Designing a minibinder against tail tubular protein

This site on tail tubular protein mixes aromatic and aliphatic side chains with charged groups and exposed backbone, spread over helices, strands and loops. A binder has to cover the greasy surfaces while giving partners to the polar groups it shields from water.

Target sequence: MMPQMDKVTVFNQALAQFGDREYVKGSPAGRTVDLWWPTVLREALLFGAWTWATKRVEMDRSVMRHPIPDDCLRVLYVGADLFRIEGRDLVVERYGKRAAGTDKLVVDYLSDEVARSEVLPDHSPFFIKGVVFLLAGRCALKLASSPQLAAALEAQGEAFLSKALYWDTCQHSSNDQDPLTEILSSSIF

Starting binder, a helical protein of 65 residues: SYVLRLLRLAARVLSPQELAGVVEELERAGGRVSAESVKEAARRVGVSSAQRRSLDRLFEFALAR

Predicted complex (target, then binder):
């Protein structure tokens, strides 16, 4: 029912920062936008630990080495006491207390599924706006020959991403396993 | 409180393991907890420069409110 924000709409909004340009595939502006789009979307995803881009998987505890899911941009949580990342593998060095009472390794990670599917998070309009400005900023050297404009647009994009992340923090979800709650319950303060 | 607000914001950028390291570093240092000391603690525990930039931007936005 609600309109889906598609990538062409994002492209048009980014190009609007340089005048009334419309996205045309194969045009010089279109090629510039197409070049930066996959990178910018993943940069925006890496800006924070978005609840809507986080996936949880359960892995087999019978081994020490686990292939990281192909869509993983960043490992956020590992349910083991000691681990390391070796390329595309998660290597558990000690399962320990965090794995006690379970037969699975729990891993949370930031997924690039939004970038792969190009289905944008319509429920987070500030994230989308952040992407628009970040994309415009990345295109500004080519399209406007202006490092100053590029920096200004990138800063605006990061401001919108910060706003989106702040409101994601303010969401009223009392049942999530907030990592801060776990840390605070250890009487750190 | 101000310290809890800072740490809740940091939790949106840092992983739980990174955040725990930051908190441990803040306790070790013992001084006043501020946006600057949280960012410095993140640097000392090895949080990437990209994540530290995100943290800086988020603090800038949220603390201007």
């Amino acid at each position: 029912m609600m309109p889906q924000m598609d990538k062409v709409t994002v492209f048009n909004q980014a190009l609007a920062q340089f005048g009334d340009r419309e996205y045309v595939k194969g045009s010089p502006a279109g090629r510039t936008v197409d070049l930066w789009w996959p990178t910018v979307l993943r940069e925006a995803l890496l800006f924070g630990a978005w609840t809507w881009a986080t996936k949880r998987v359960e892995m087999d505890r019978s081994v020490m080495r686990h292939p990281i899911p192909d869509d993983c941009l960043r490992v956020l949580y590992v349910g083991a006491d000691l681990f390391r990342i070796e390329g595309r593998d998660l290597v558990v060095e000690r399962y320990g207390k965090r794995a006690a009472g379970t037969d699975k390794l729990v891993v949370d990670y930031l997924s690039d599924e939004v970038a792969r599917s190009e289905v944008l998070p319509d429920h987070s309009p500030f994230f989308i706006k952040g992407v628009v400005f970040l994309l415009a900023g990345r295109c500004a050297l080519k399209l406007a020959s202006s490092p100053q404009l590029a920096a200004a647009l990138e800063a605006q994009g990061e401001a919108f991403l910060s706003k989106a992340l702040y409101w994601d923090t303010c969401q009223h979800s009392s049942n999530d396993q907030d990592p801060l709650t776990e840390i605070l319950s250890s009487s750190i303060f | 409180s101000y310290v809890l607000r800072l740490l809740r914001l940091a939790a949106r950028v840092l992983s739980p393991q990174e955040l725990a390291g930051v908190v441990e570093e803040l306790e070790r240092a013992g001084g006043r907890v501020s946006a600057e000391s949280v960012k410095e603690a993140a640097r000392r525990v090895g949080v990437s420069s990209a994540q530290r930039r995100s943290l800086d931007r988020l603090f800038e936005f949220a603390l201007a409110r």

All structures and binding effects described here are computed, not measured. Each mutation is made in the binder and compared with the parent sequence, meaning the best design so far.

Trial 1. F61, in binder helix 4, rests against target S162, K163 and Y166. Does the F61H variant lose or gain affinity? Prediction: Neither. Histidine keeps K163 and Y166 but lets go of S162, suggesting that a smaller, more polar ring covers this surface adequately. F61 stays.

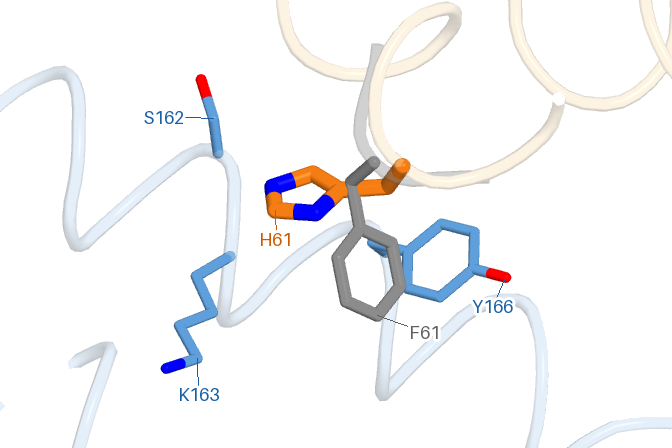
F61H beside target S162, K163 and Y166, with the old binder laid onto the new pose, the old side chain gray, the new one orange and target residues blue. Only one of the repeated predictions is pictured each time, with dashes for its possible hydrogen bonds; the text counts only contacts that most of the models share.

Trial 2. A11, in binder helix 1, has no steady contact with the target. Does A11V raise, lower or preserve binding? Prediction: It preserves it. Valine reaches target P179 and L180, and binder R8 gains hydrogen bonds to the target backbone. Binder P16, A20 and S54 lose contacts, however, which may cancel the benefit. A11 stays.

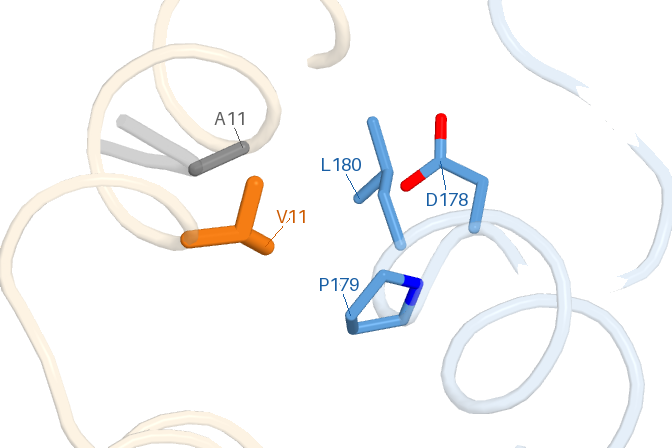
A11V with target D178, P179 and L180.

Trial 3. L4, in binder helix 1, only grazes target L180 and L184. Is L4A expected to strengthen or weaken binding? Prediction: It weakens it, and L4 is kept. The variant cannot be placed reliably on the target. Such light contacts do not explain the loss, though leucine may help support the binder's own fold.

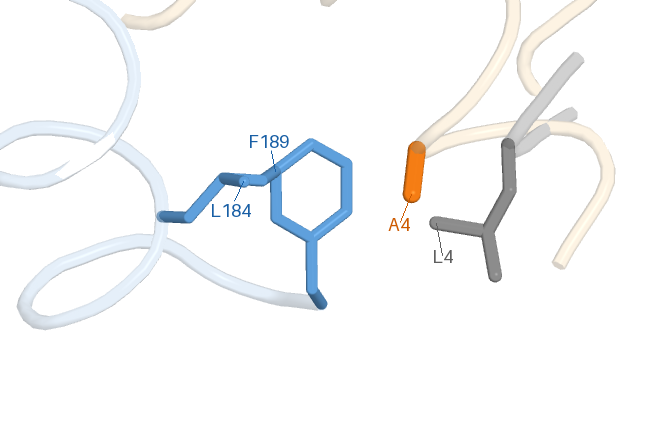
L4A with target L184 and F189.

Trial 4. A20, in binder helix 2, lies against target I183. Would the A20Y variant bind better or worse than the parent sequence? Prediction: About the same. Tyrosine leaves I183 to contact and hydrogen-bond with target R98, apparently trading one interaction for another of similar worth. The mutation is not carried forward.

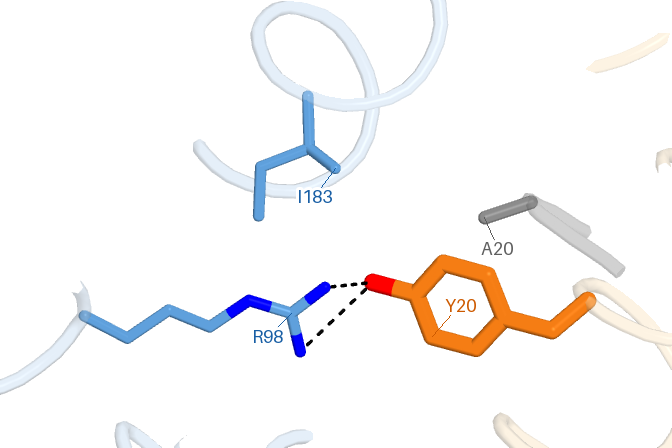
A20Y with target R98 and I183.

Trial 5. S54, in binder helix 4, touches target F47 and hydrogen-bonds to its backbone. Is S54D likely to gain or lose affinity? Prediction: Likely to lose it. No dependable binding arrangement emerges. Aspartate cannot donate a hydrogen bond as the serine hydroxyl does, and its charge may be costly to bury here. S54 remains.

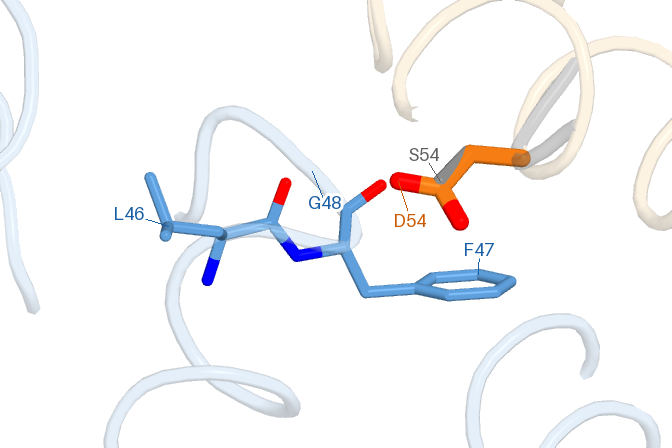
S54D, laid onto the earlier design's pose, with target L46, F47 and G48.

Trial 6. L9, in binder helix 1, leans on the ring of target Y166. Does L9V lose or gain affinity relative to the parent sequence? Prediction: It loses affinity. Its position on the target becomes uncertain. Valine is shorter and less suited to a helix, so either reach or helix stability could be responsible. L9 is retained.

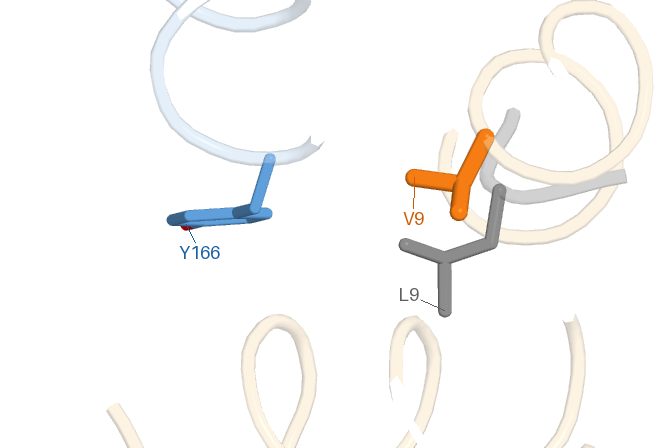
L9V with target Y166.

Trial 7. L58, in binder helix 4, sits against target S162 and L165. Would the L58T variant bind better or worse? Prediction: Worse; binding drops. The modelled complex has no well-defined arrangement. A small, polar threonine probably leaves this patch poorly filled and may also weaken the helix. The parent sequence is unchanged.

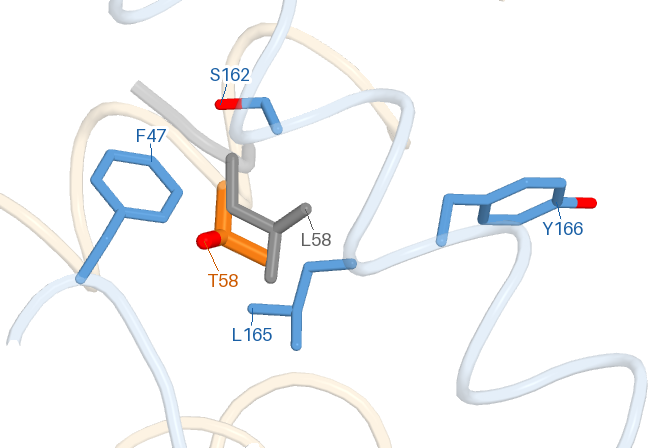
L58T with target F47, S162, L165 and Y166.

Trial 8. R65, the binder's last residue, follows helix 4 and contacts target Y166. Is R65Q expected to strengthen or weaken binding? Prediction: It strengthens it, and R65Q enters the parent sequence. Glutamine still contacts Y166, while elsewhere binder E27 now meets target F189. Removing a positive charge may help, but the local contacts give no clear explanation.

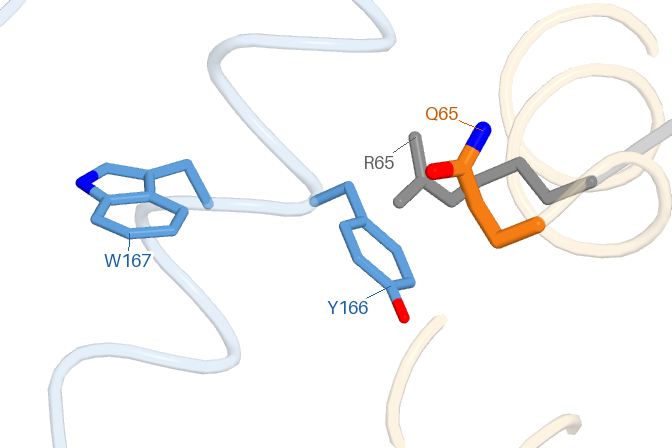
R65Q with target Y166 and W167.

Trial 9. Q17, in binder helix 2, rests on target F83. Does Q17M raise, lower or preserve binding? Prediction: It lowers it. Methionine only brushes F83, and a salt bridge gained between binder E18 and target R74 does not make up the difference. Glutamine's polar amide may suit this location better than a nonpolar tip. Q17 stays.

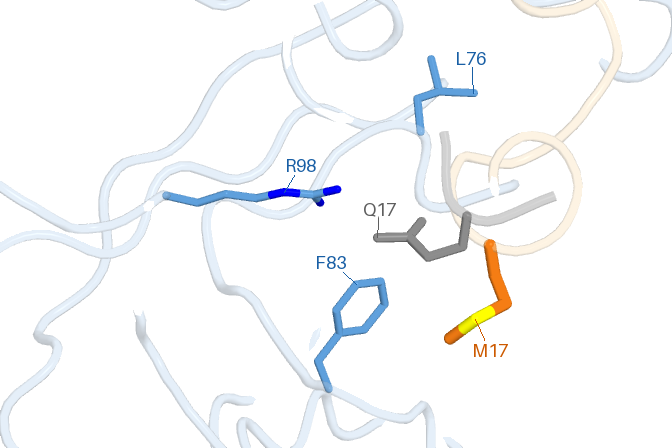
Q17M with target L76, F83 and R98.

Trial 10. Q17W puts a large aromatic ring in place of that same glutamine on target F83. Is the variant likely to gain or lose affinity? Prediction: Likely to lose it, so Q17 stays again. Tryptophan maintains the F83 contact, but binder E27 parts from target F189. Together with the methionine result, this suggests that added hydrophobicity is no substitute for glutamine's shape and polarity.

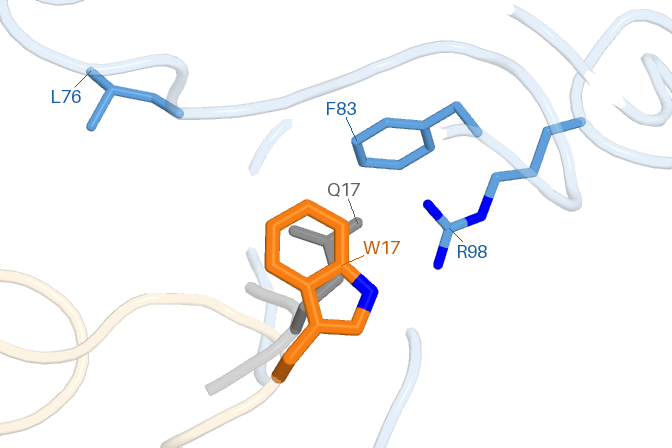
Q17W with target L76, F83 and R98.

Trial 11. In the current parent sequence, binder L58 contacts target S162, L165 and Y166, and its backbone hydrogen-bonds to S162. Does L58F lose or gain affinity? Prediction: It gains a great deal, and L58F is carried forward. Phenylalanine keeps the same partners, while binder helix 1 exchanges some contacts, with R12 gaining a hydrogen bond to target T169. The broad ring probably fills the space against the target helix more completely, which also fits the predicted loss with threonine.

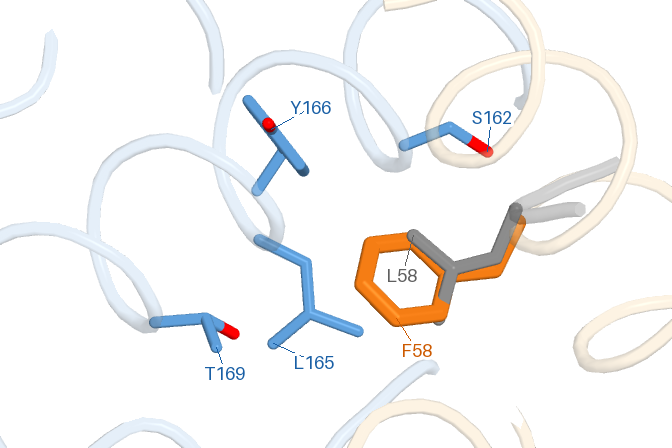
L58F with target S162, L165, Y166 and T169.

Trial 12. Binder A20 still touches target I183 from helix 2. Would the A20R variant bind better or worse than the parent sequence? Prediction: Better, and A20R is adopted. Arginine stays on I183 and forms no new salt bridge. Its long stem may cover the isoleucine more fully while its charge remains in water, whereas tyrosine gives up this contact.

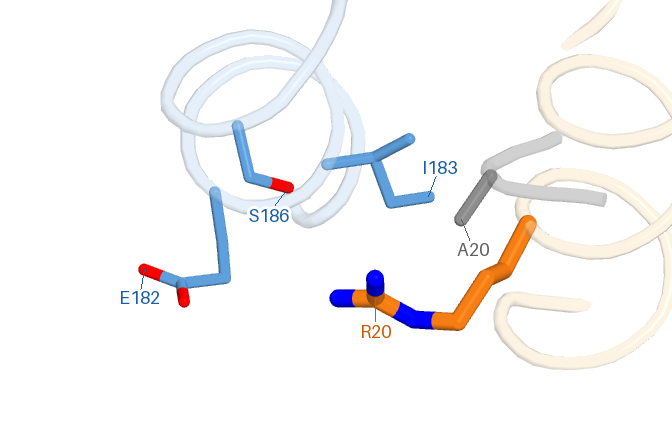
A20R with target E182, I183 and S186.

Trial 13. R12, in binder helix 1, forms a salt bridge with target D168, hydrogen-bonds to T169 and the A49 backbone, and lies along L165 and T169. Is R12S expected to strengthen or weaken binding? Prediction: It weakens it. Serine keeps the backbone-to-backbone bond with A49, the L165 contact and a hydrogen bond to T169. It loses the salt bridge, the side-chain bond to A49 and the packing against T169, which likely accounts for the drop. R12 is kept.

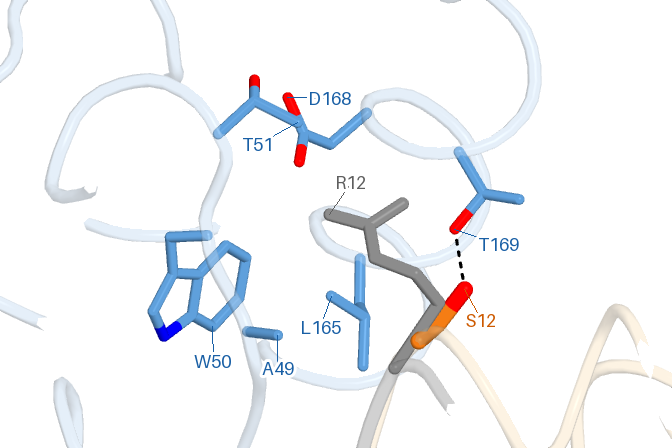
R12S with target A49, L165, D168 and T169.

Trial 14. P16, at the start of binder helix 2, nestles against target L76, F83 and P179. Does P16H raise, lower or preserve binding? Prediction: It raises it, and P16H joins the parent sequence. Histidine contacts target Y77, P179 and I183 and makes a backbone-to-backbone hydrogen bond with L76. Proline has no backbone NH, so replacing it plausibly supplies a donor for this target strand.

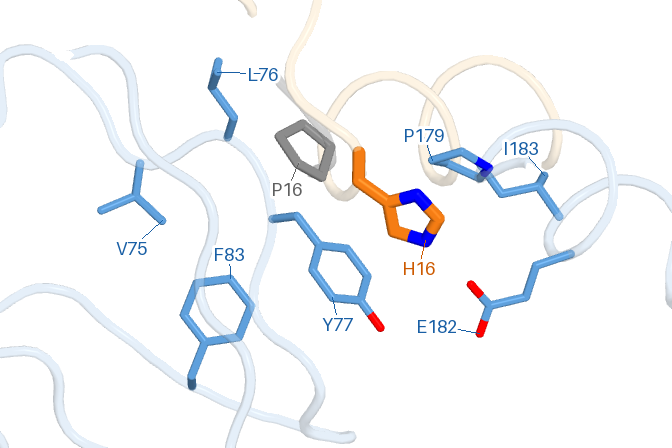
P16H with target L76, Y77, F83, P179 and I183.

Trial 15. H16A removes the binder ring that now touches target Y77, P179 and I183. Is the variant likely to gain or lose affinity? Prediction: Likely neither; affinity probably holds. Alanine gives up P179 and I183 but keeps Y77 and the backbone bond with L76. This suggests that the advantage over proline comes mainly from the backbone. H16 stays.

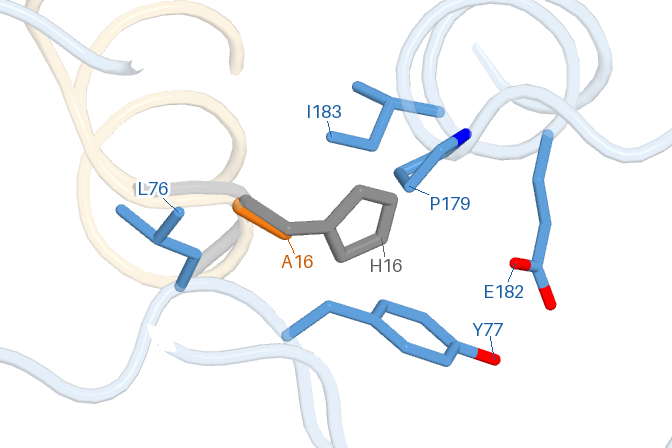
H16A with target L76, Y77, P179 and I183.

The best design overall carries P16H, A20R, L58F and R65Q. It is predicted to bind far better than the starting binder, and its interface is modelled with confidence.

Final sequence: SYVLRLLRLAARVLSHQELRGVVEELERAGGRVSAESVKEAARRVGVSSAQRRSLDRFFEFALAQ

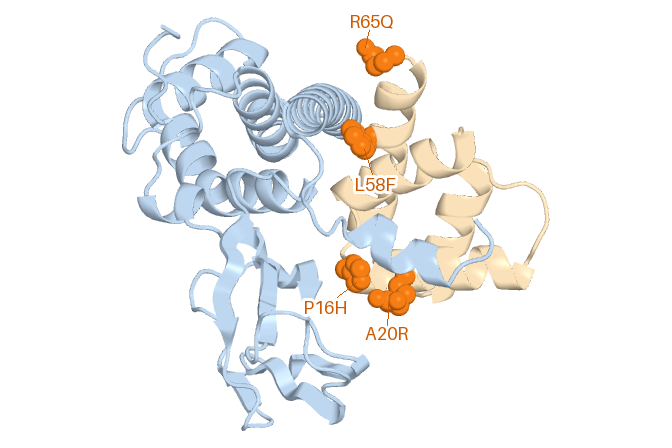
The whole final complex, with the target pale blue, the binder pale orange and side chains that differ from the start shown as orange spheres.

What does this target want from a binder? Along the target helix bearing S162, L165 and Y166, the predictions favor a large hydrophobic side chain at binder position 58, where phenylalanine gives the largest computed gain. They also favor leucine over valine at position 9 and accept either phenylalanine or histidine at 61. Binder position 12 is best served by arginine, which links target D168, T169 and A49.

At the target's strands, the predictions favor a residue with a backbone NH at binder position 16, opposite target L76, and glutamine at 17, against target F83. Elsewhere they prefer arginine at binder position 20, over target I183, and glutamine rather than arginine at 65. Binder L7, L19 and V23 cover the hydrophobic patch of target L180, I183 and F189 in the model, although no trial tests them.

The changes to avoid, according to the predictions, are shortening binder L4, L9 or R12, placing a small polar residue at 58, putting aspartate at 54, and replacing Q17 with a bulky hydrophobic side chain.